The target is a FeoA family protein from Pseudoscardovia radai: MTVADAPLGRDMQVAAIDLDGRHAFRLAEIGIRTGMRVRVIQKGNFGGRVVAMGSQRIAVDGATARAIVLREPPLDDGAEHDGATGRREAGQDA

The starting binder is a nanobody: DVQLVESGGGLVQPGGSLRLSCAASESTLFILAMAWYRQGPGEQRELVAVIFLFGSTEYADSVKGRFTISRDNAKNMVYLLMSNLRPEDTAVYYCNRENEEPWGQGTQVTVSS

Computed backbone of the complex, before any changes:
Amino acid sequence: MTVADAPLGRDMQVAAIDLDGRHAFRLAEIGIRTGMRVRVIQKGNFGGRVVAMGSQRIAVDGATARAIVLREPPLDDGAEHDGATGRREAGQDA
Amino acid sequence: DVQLVESGGGLVQPGGSLRLSCAASESTLFILAMAWYRQGPGEQRELVAVIFLFGSTEYADSVKGRFTISRDNAKNMVYLLMSNLRPEDTAVYYCNRENEEPWGQGTQVTVSS
């Protein structure tokens, strides 16, 4: 999925940027690059989107929104107990 | 808080041209899309044109081919060049970012004989 079709308000992670190197470089300068956590917070009237990254908000056009590929974040719970729990494949509650 | 000041409106004849200016107090134009909206008497504010981060533009169907949005990032300025104006273009024109408040006072464009 991309920024253009991501659910509003859902935390996502940038998986790829399908733009030429010049535009990809300019996105990276403002903080949009592979691995970053982002959230689409608003739809624009012409297929654009507003993307939030922490306190920053970046509006992109529809073509740029379709070029920013998103995935579910791999891990972002933050509800970590002691380090021992992080080593098990199967949870102790199995 | 970004301050946006619209100017350049006036009375023009049908078929005439006018350039609106929008001055921003900060360099947020480099990061955000900037847009022109308009509101006619008794109407809701409608989006007219948008310019995005990479310079791509979008226009309402009613103004395509007649209006051109542009910006000068060095001057923190956004422009709307309006050509071939029609009486239905009569409105108060506003610039804004991200379709967000606050709105400025706008600049009146009146197309009439």
């Amino acid at each position: 999925m991309t920024v253009a079709d991501a659910p509003l308000g859902r935390d996502m992670q940038v998986a790829a940027i399908d733009l030429d190197g010049r535009h990809a470089f300019r996105l990276a300068e403002i903080g949009i690059r592979t691995g970053m956590r982002v959230r689409v917070i608003q739809k624009g009237n012409f297929g654009g989107r507003v993307v939030a990254m922490g306190s920053q908000r970046i509006a992109v056009d529809g073509a740029t929104a379709r070029a920013i590929v998103l995935r579910e974040p791999p891990l972002d719970d933050g509800a970590e107990h002691d380090g021992a729990t992080g080593r098990r494949e199967a949870g102790q509650d199995a | 808080d970004v301050q946006l000041v619209e100017s350049g409106g006036g009375l023009v004849q049908p078929g005439g041209s006018l350039r609106l200016s929008c001055a921003a107090s900060e360099s947020t134009l480099f990061i955000l899309a900037m847009a022109w909206y308009r509101q006619g008497p008794g109407e809701q504010r409608e989006l007219v044109a948008v310019i995005f981060l990479f310079g791509s533009t979008e226009y309402a169907d009613s103004v395509k081919g007649r209006f051109t949005i542009s910006r000068d990032n060095a001057k923190n300025m956004v422009y709307l060049l309006m050509s071939n104006l029609r009486p239905e273009d009569t409105a108060v024109y506003y610039c804004n970012r991200e379709n967000e408040e606050p709105w400025g006072q706008g600049t009146q464009v009146t197309v009439s004989s």

The site combines helices, strands and loops of the target. The helices supply H23, R26, L27, I30 and T64. The strands supply Q42, K43, G44, G48, V50 and the run from Q56 to V60, and the loops add N45, F46 and D61. Residues are numbered sequentially along each chain, without an antibody numbering scheme. All structures and effects on binding here are computed predictions, and none is measured. Each trial edits the best design so far, called the incumbent.

Trial 1 makes S56L in CDR2, trading a small hydroxyl for a branched hydrocarbon. The starting nanobody has no reliable placement on the target, so none of its residues can be assigned contacts. Predicted binding is reduced. The variant's placement is also uncertain, and serine stays.

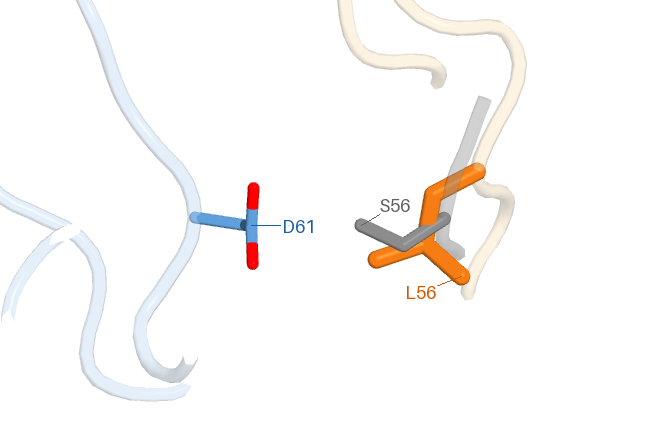
Binder edit S56L beside target D61, with the old side chain in gray, the new one in orange and the target in blue. In every panel, a dashed line is a polar contact in that particular model; a bond that most other predictions lack is treated as absent in the text.

Trial 2 pairs L53M with F54S in CDR2, making one side chain more flexible and replacing its neighbour's ring with a hydroxyl. The variant ranks lower. It has no settled pose either, so the cause is unclear and could lie with either edit.

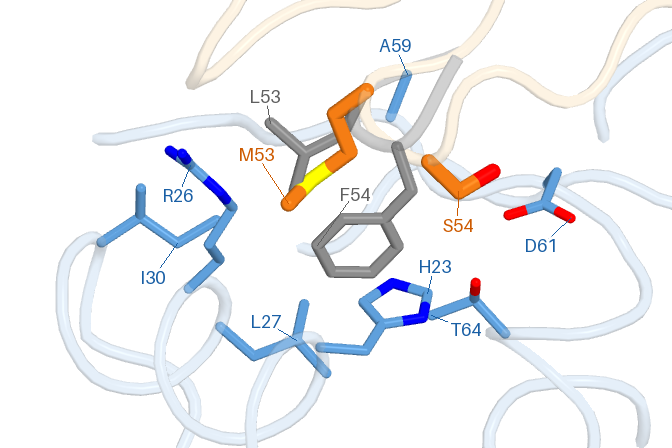
Binder edits L53M and F54S, with target residues including H23, L27, I30 and D61.

Trial 3 replaces both CDR2 phenylalanines with small polar residues through F52N and F54T. The pair is predicted to be deleterious. Losing hydrophobic surface may be the cost, but there are no dependable contacts to support that idea.

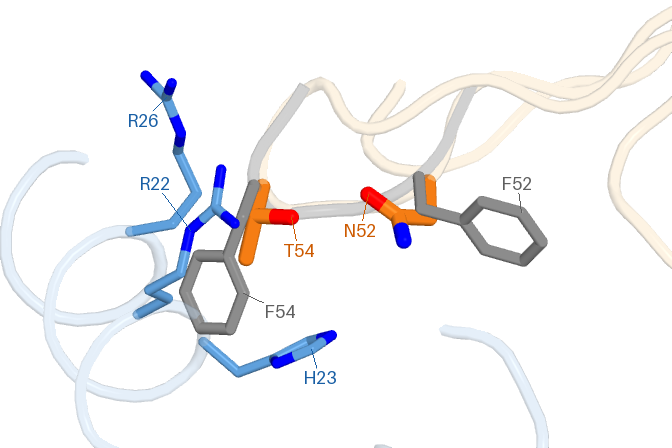
Binder edits F52N and F54T near target R22, H23 and R26, with the old binder laid onto the new pose.

Trial 4 combines F54S with E58Q, removing a ring and a negative charge from CDR2. Predicted affinity is lower, and the binding geometry remains unresolved. Every variant so far with a small polar residue at binder position 54 has lost ground, though always alongside another edit.

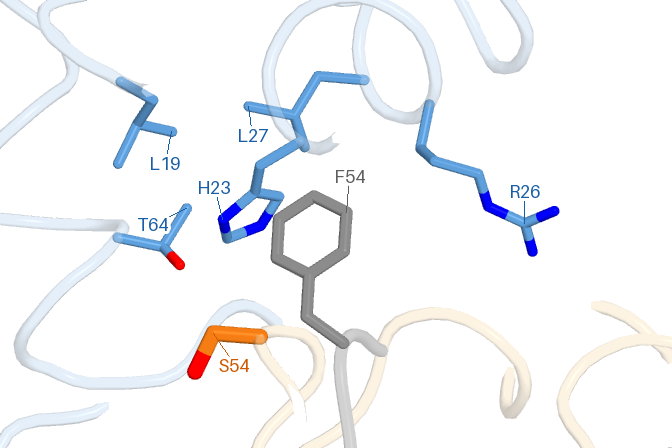
Binder edit F54S with target L19, H23, R26, L27 and T64.

Trial 5 moves to CDR1, where F30Y adds a hydroxyl to an aromatic ring. Predicted binding is essentially unchanged, and the starting design remains the incumbent. Binder Y30 makes no consistent contact with the target, which may be why the extra group matters so little.

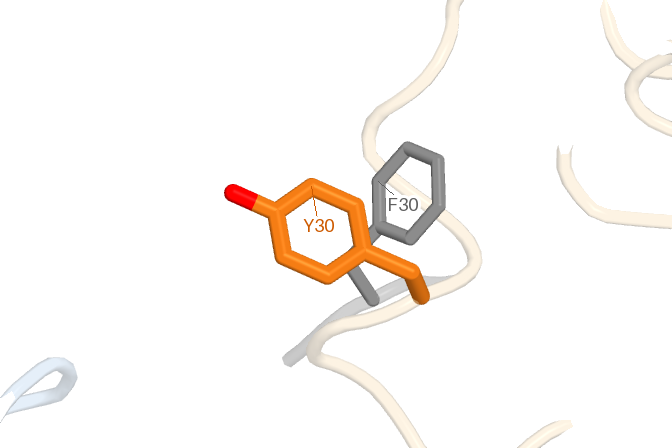
Binder edit F30Y, with no target residue close enough to be drawn.

Trial 6 makes F52I, keeping this CDR2 position hydrophobic while exchanging a flat ring for a branched chain. The variant is expected to be a weaker binder. Its contacts cannot be assigned, but the result suggests that hydrophobicity alone is not enough here.

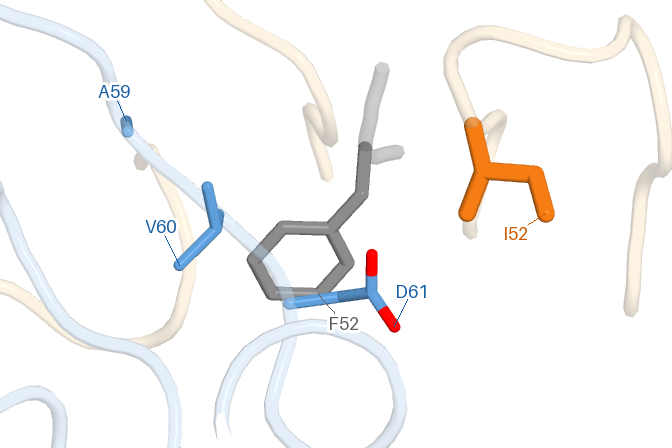
Binder edit F52I with target A59, V60 and D61.

Trial 7 enlarges a CDR1 side chain with A33V and shortens a CDR2 acid with E58D. This design ranks lower. With no trustworthy pose before or after, the loss has no structural explanation, and neither edit is kept.

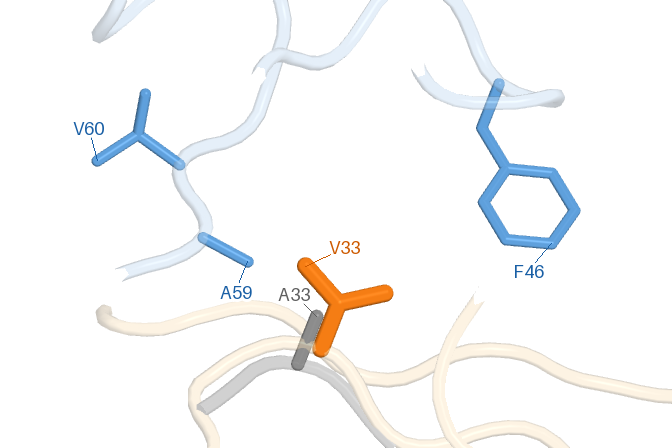
Binder edit A33V with target F46, A59 and V60.

Trial 8 makes I31L in CDR1, preserving the side chain's size while moving its branch one carbon away from the backbone. Predicted binding is greatly improved, and this variant becomes the incumbent.

The nanobody now takes a defined position. Its L31 rests against target I30 and Q56, and its main chain forms a hydrogen bond with the main chain of target A59. Isoleucine's branch crowds the backbone, so leucine may make it easier for CDR1 to lie along the target strand. That is only a possibility, since the starting design offers no firm pose for comparison.

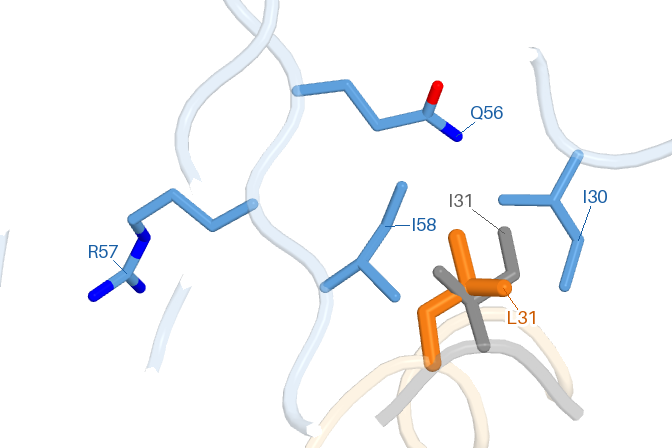
Binder edit I31L with target I30, Q56, R57 and I58.

Trial 9 adds E58K and E100G to the new incumbent. Binder E58 lies against target F46, while E100 in CDR3 forms a salt bridge with target R57. Predicted binding is reduced. Binder K58 still reaches F46, but G100 has no lasting contact. The missing salt bridge is a plausible cause, although the charge reversal at position 58 could also contribute.

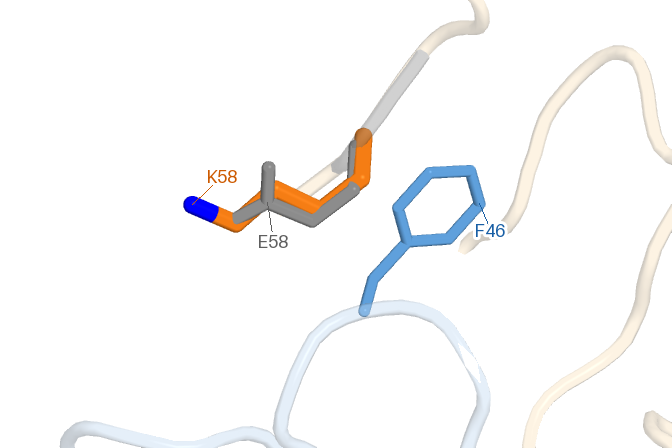
Binder edit E58K beside target F46.

Trial 10 makes E58D alone, taking one methylene out of the side chain that touches target F46. Predicted affinity is much lower, and the nanobody no longer has a clear pose. Because the charge is preserved, length or shape probably matters: glutamate's longer stem may offer the ring a surface that aspartate cannot.

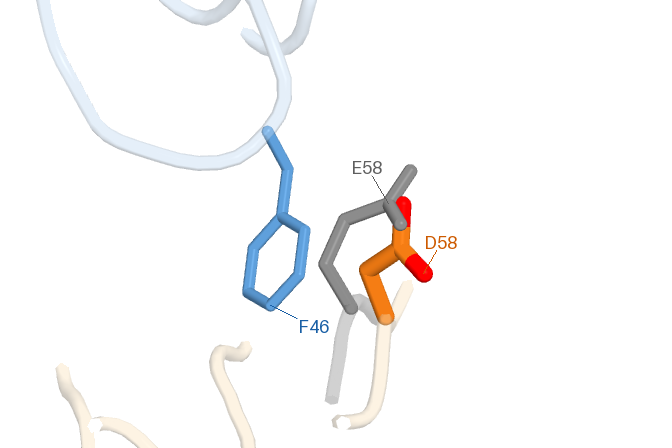
Binder edit E58D beside target F46.

Trial 11 combines F54N with N99Q. Binder F54 sits among the target's helical residues H23, R26, L27 and T64, and binder N99 hydrogen-bonds to target N45. The variant ranks far lower, and its placement becomes uncertain. Asparagine probably covers the helical patch poorly, and the longer glutamine may misplace its amide, but the two effects cannot be separated.

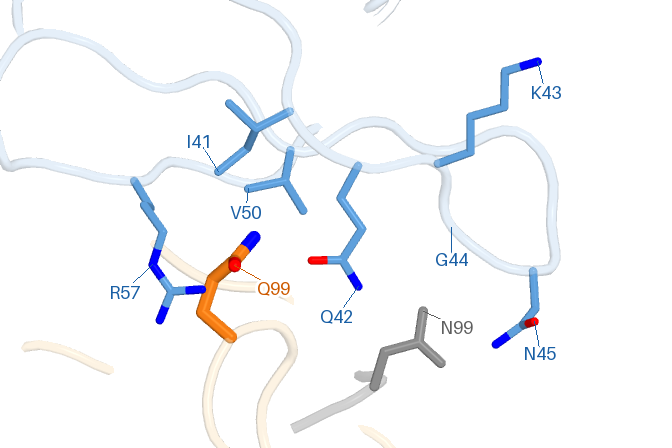
Binder edit N99Q near target Q42, K43, G44 and N45, with the variant laid onto the earlier design's pose.

Trial 12 enlarges two CDR2 residues with V50L and F54W. Binder V50 touches target F46, and binder F54 occupies the helical patch. The pair is predicted to be beneficial, and both edits join I31L in the incumbent.

Binder L50 keeps the contact with F46. W54 lies against target H23, L27, V60 and T64, with hydrogen bonds to H23 and D61. Nearby, binder F52 gains contact with target A59, while binder L31 loses contact with target I30. Tryptophan offers a broader ring system and an NH donor, which plausibly suit a patch of mixed polarity. Leucine may also fit F46 more closely, so neither edit earns the credit alone.

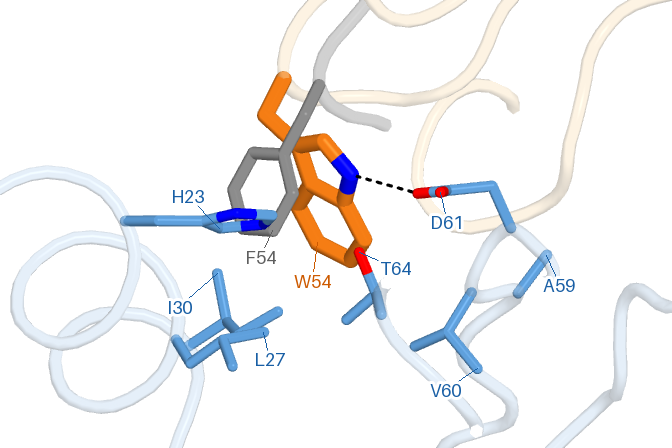
Binder edit F54W among target residues including H23, L27, V60, D61 and T64.

Trial 13 makes E58S and N99G. In this incumbent, binder E58 still meets target F46, and binder N99 only grazes the target stretch from Q42 to N45. Predicted binding is sharply reduced. Binder S58 retains contact with F46, while G99 makes no regular contact. These modest changes hardly explain so large a loss, though a shorter side chain at 58 or a more flexible CDR3 could play a part.

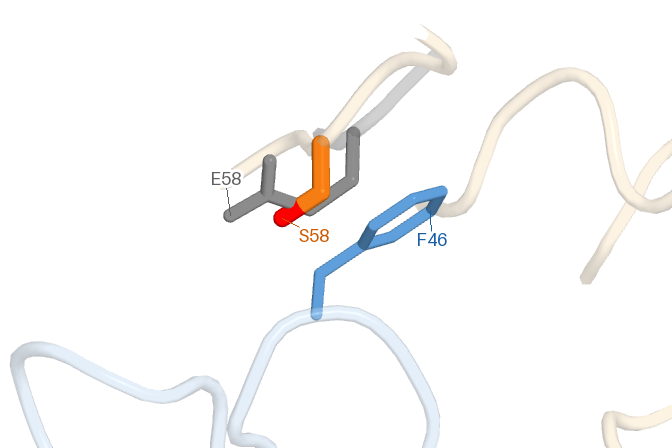
Binder edit E58S beside target F46.

Trial 14 pairs L31T with F52W. Binder L31 holds the backbone hydrogen bond to target A59, and binder F52 lies over target A59, V60 and D61. The result is expected to be a much weaker binder.

Both new residues keep those interactions. T31 also touches target I58 and hydrogen-bonds to the backbone of target R57, W52 bonds to the backbone of target V60, and binder W54 gains contact with target R26. The contacts therefore do not explain the outcome. Threonine branches next to the backbone, as the original isoleucine does, and tryptophan may be too bulky at 52, so either could bring strain.

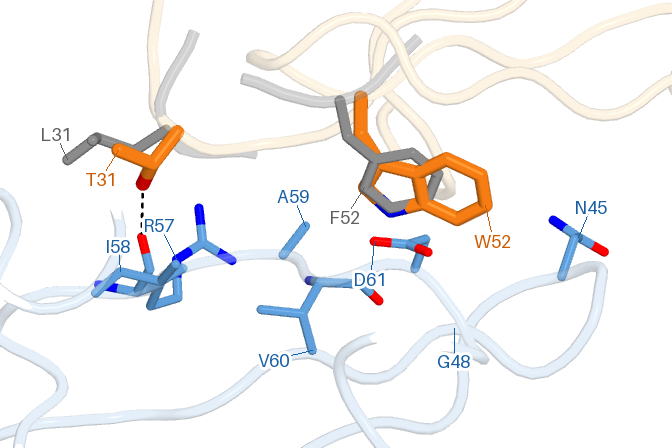
Binder edits L31T and F52W, with target residues including the run from R57 to D61.

Trial 15 makes F52Y, adding a hydroxyl to the ring that covers target A59, V60 and D61. Predicted affinity is higher, and the edit is carried forward. Y52 keeps the same partners. Elsewhere, binder L32 gains contact with target V50, and binder W54 loses its hydrogen bond to target H23. The hydroxyl shows no hydrogen bond of its own to the target, so the benefit may come from a small shift in how the loops sit.

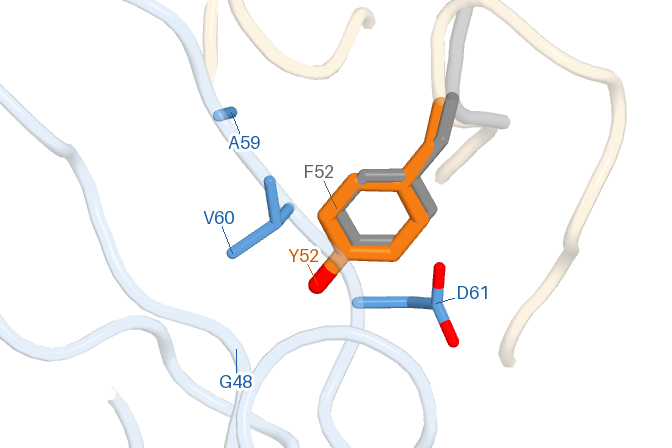
Binder edit F52Y with target G48, A59, V60 and D61.

Trial 16 makes S56T, adding a methyl to a serine that touches and hydrogen-bonds to target D61. The edit is predicted to be neutral, and the incumbent keeps serine. T56 stays against D61 without the hydrogen bond, which suggests that this bond is dispensable or that the methyl compensates for it.

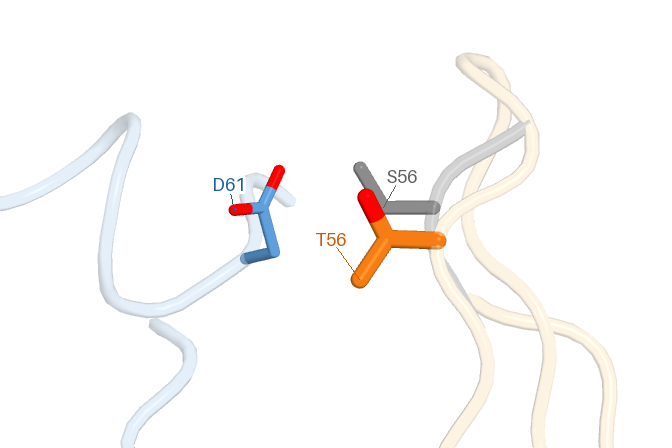
Binder edit S56T beside target D61.

Trial 17 makes L50Y, placing an aromatic ring where the binder's leucine meets target F46. The variant ranks much lower and has no well-defined pose. Valine and leucine both fit here, so tyrosine is probably too large, rigid or polar for the space.

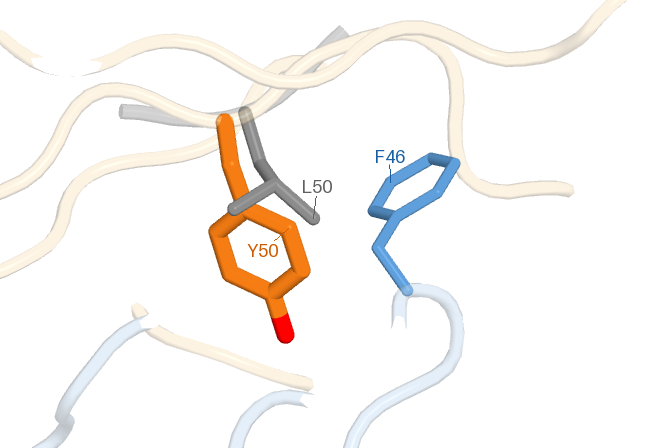
Binder edit L50Y beside target F46.

Trial 18 makes E98L in CDR3. Binder E98 lies along target G44 and N45 and hydrogen-bonds to the N45 backbone. The edit is predicted to be strongly deleterious. L98 only brushes N45, and the hydrogen bond that neighbouring binder N99 makes to N45 in the incumbent disappears too. The glutamate likely anchors this part of CDR3 through polar bonding that leucine's side chain cannot supply.

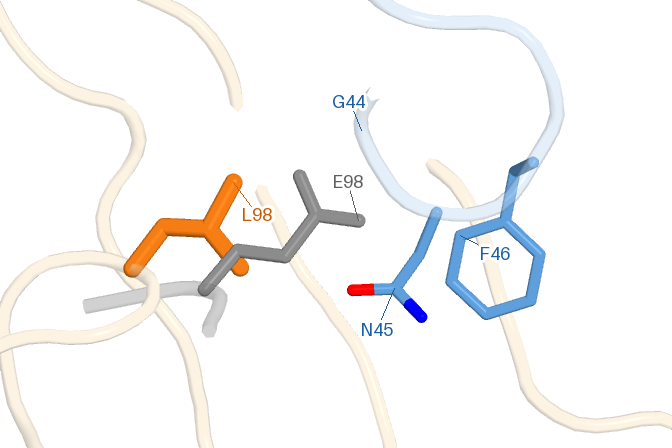
Binder edit E98L with target G44, N45 and F46.

Trial 19 combines A33S with S56L. Binder A33 has only a glancing contact with target A59, and binder S56 hydrogen-bonds to target D61. Predicted binding is greatly reduced.

S33 remains at the fringe of A59, and L56 touches D61 without a hydrogen bond. Binder L53 also loses contact with target I30, and binder N99 loses its bond to target N45. Since threonine gives up the D61 bond without penalty, leucine's hydrophobic bulk beside an acid is a likelier problem. That agrees with trial 1, although A33S may share the blame.

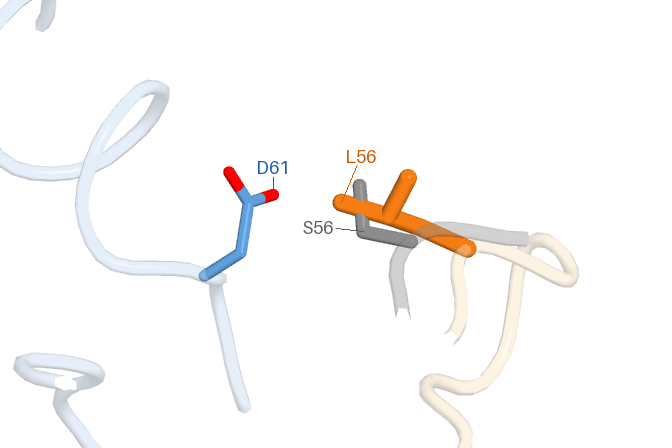
Binder edit S56L beside target D61.

The best design overall comes from trial 15 and carries I31L, V50L, F52Y and F54W. It ranks far higher than the start, and its interface is predicted with confidence.

Its sequence is: DVQLVESGGGLVQPGGSLRLSCAASESTLFLLAMAWYRQGPGEQRELVALIYLWGSTEYADSVKGRFTISRDNAKNMVYLLMSNLRPEDTAVYYCNRENEEPWGQGTQVTVSS

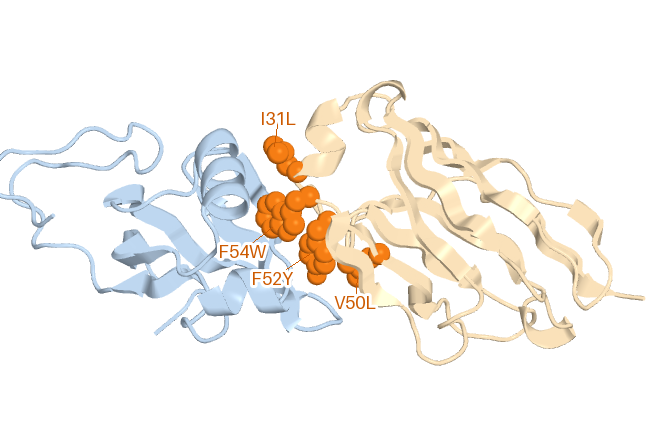
The final complex, with the target in pale blue, the binder in pale orange and the side chains that differ from the start as orange spheres.

The predictions favor a binder that lies along the target strand around A59 and covers the surfaces on either side. In CDR1, that means leucine at 31, with its backbone bonded to target A59, and L32 against target V50, R57 and I58. In CDR2, they favor tyrosine at 52 over target A59 to D61, with L53 against target I30 and tryptophan at 54 bridging the helical patch and target D61. Target F46 is met by the binder's framework L47, a moderately sized aliphatic residue at 50 and glutamate at 58.

The polar contacts favor serine or threonine at binder position 56, E98 and N99 bonded to target N45, and E100 paired with target R57, where it may offset the like charge of nearby binder R97. Single edits argue against isoleucine at 31 or 52, tyrosine at 50, aspartate at 58 and leucine at 56 or 98. Paired edits argue, less directly, against small polar residues at 54, larger residues at 33, glycine at 99 or 100, and threonine at 31 together with tryptophan at 52.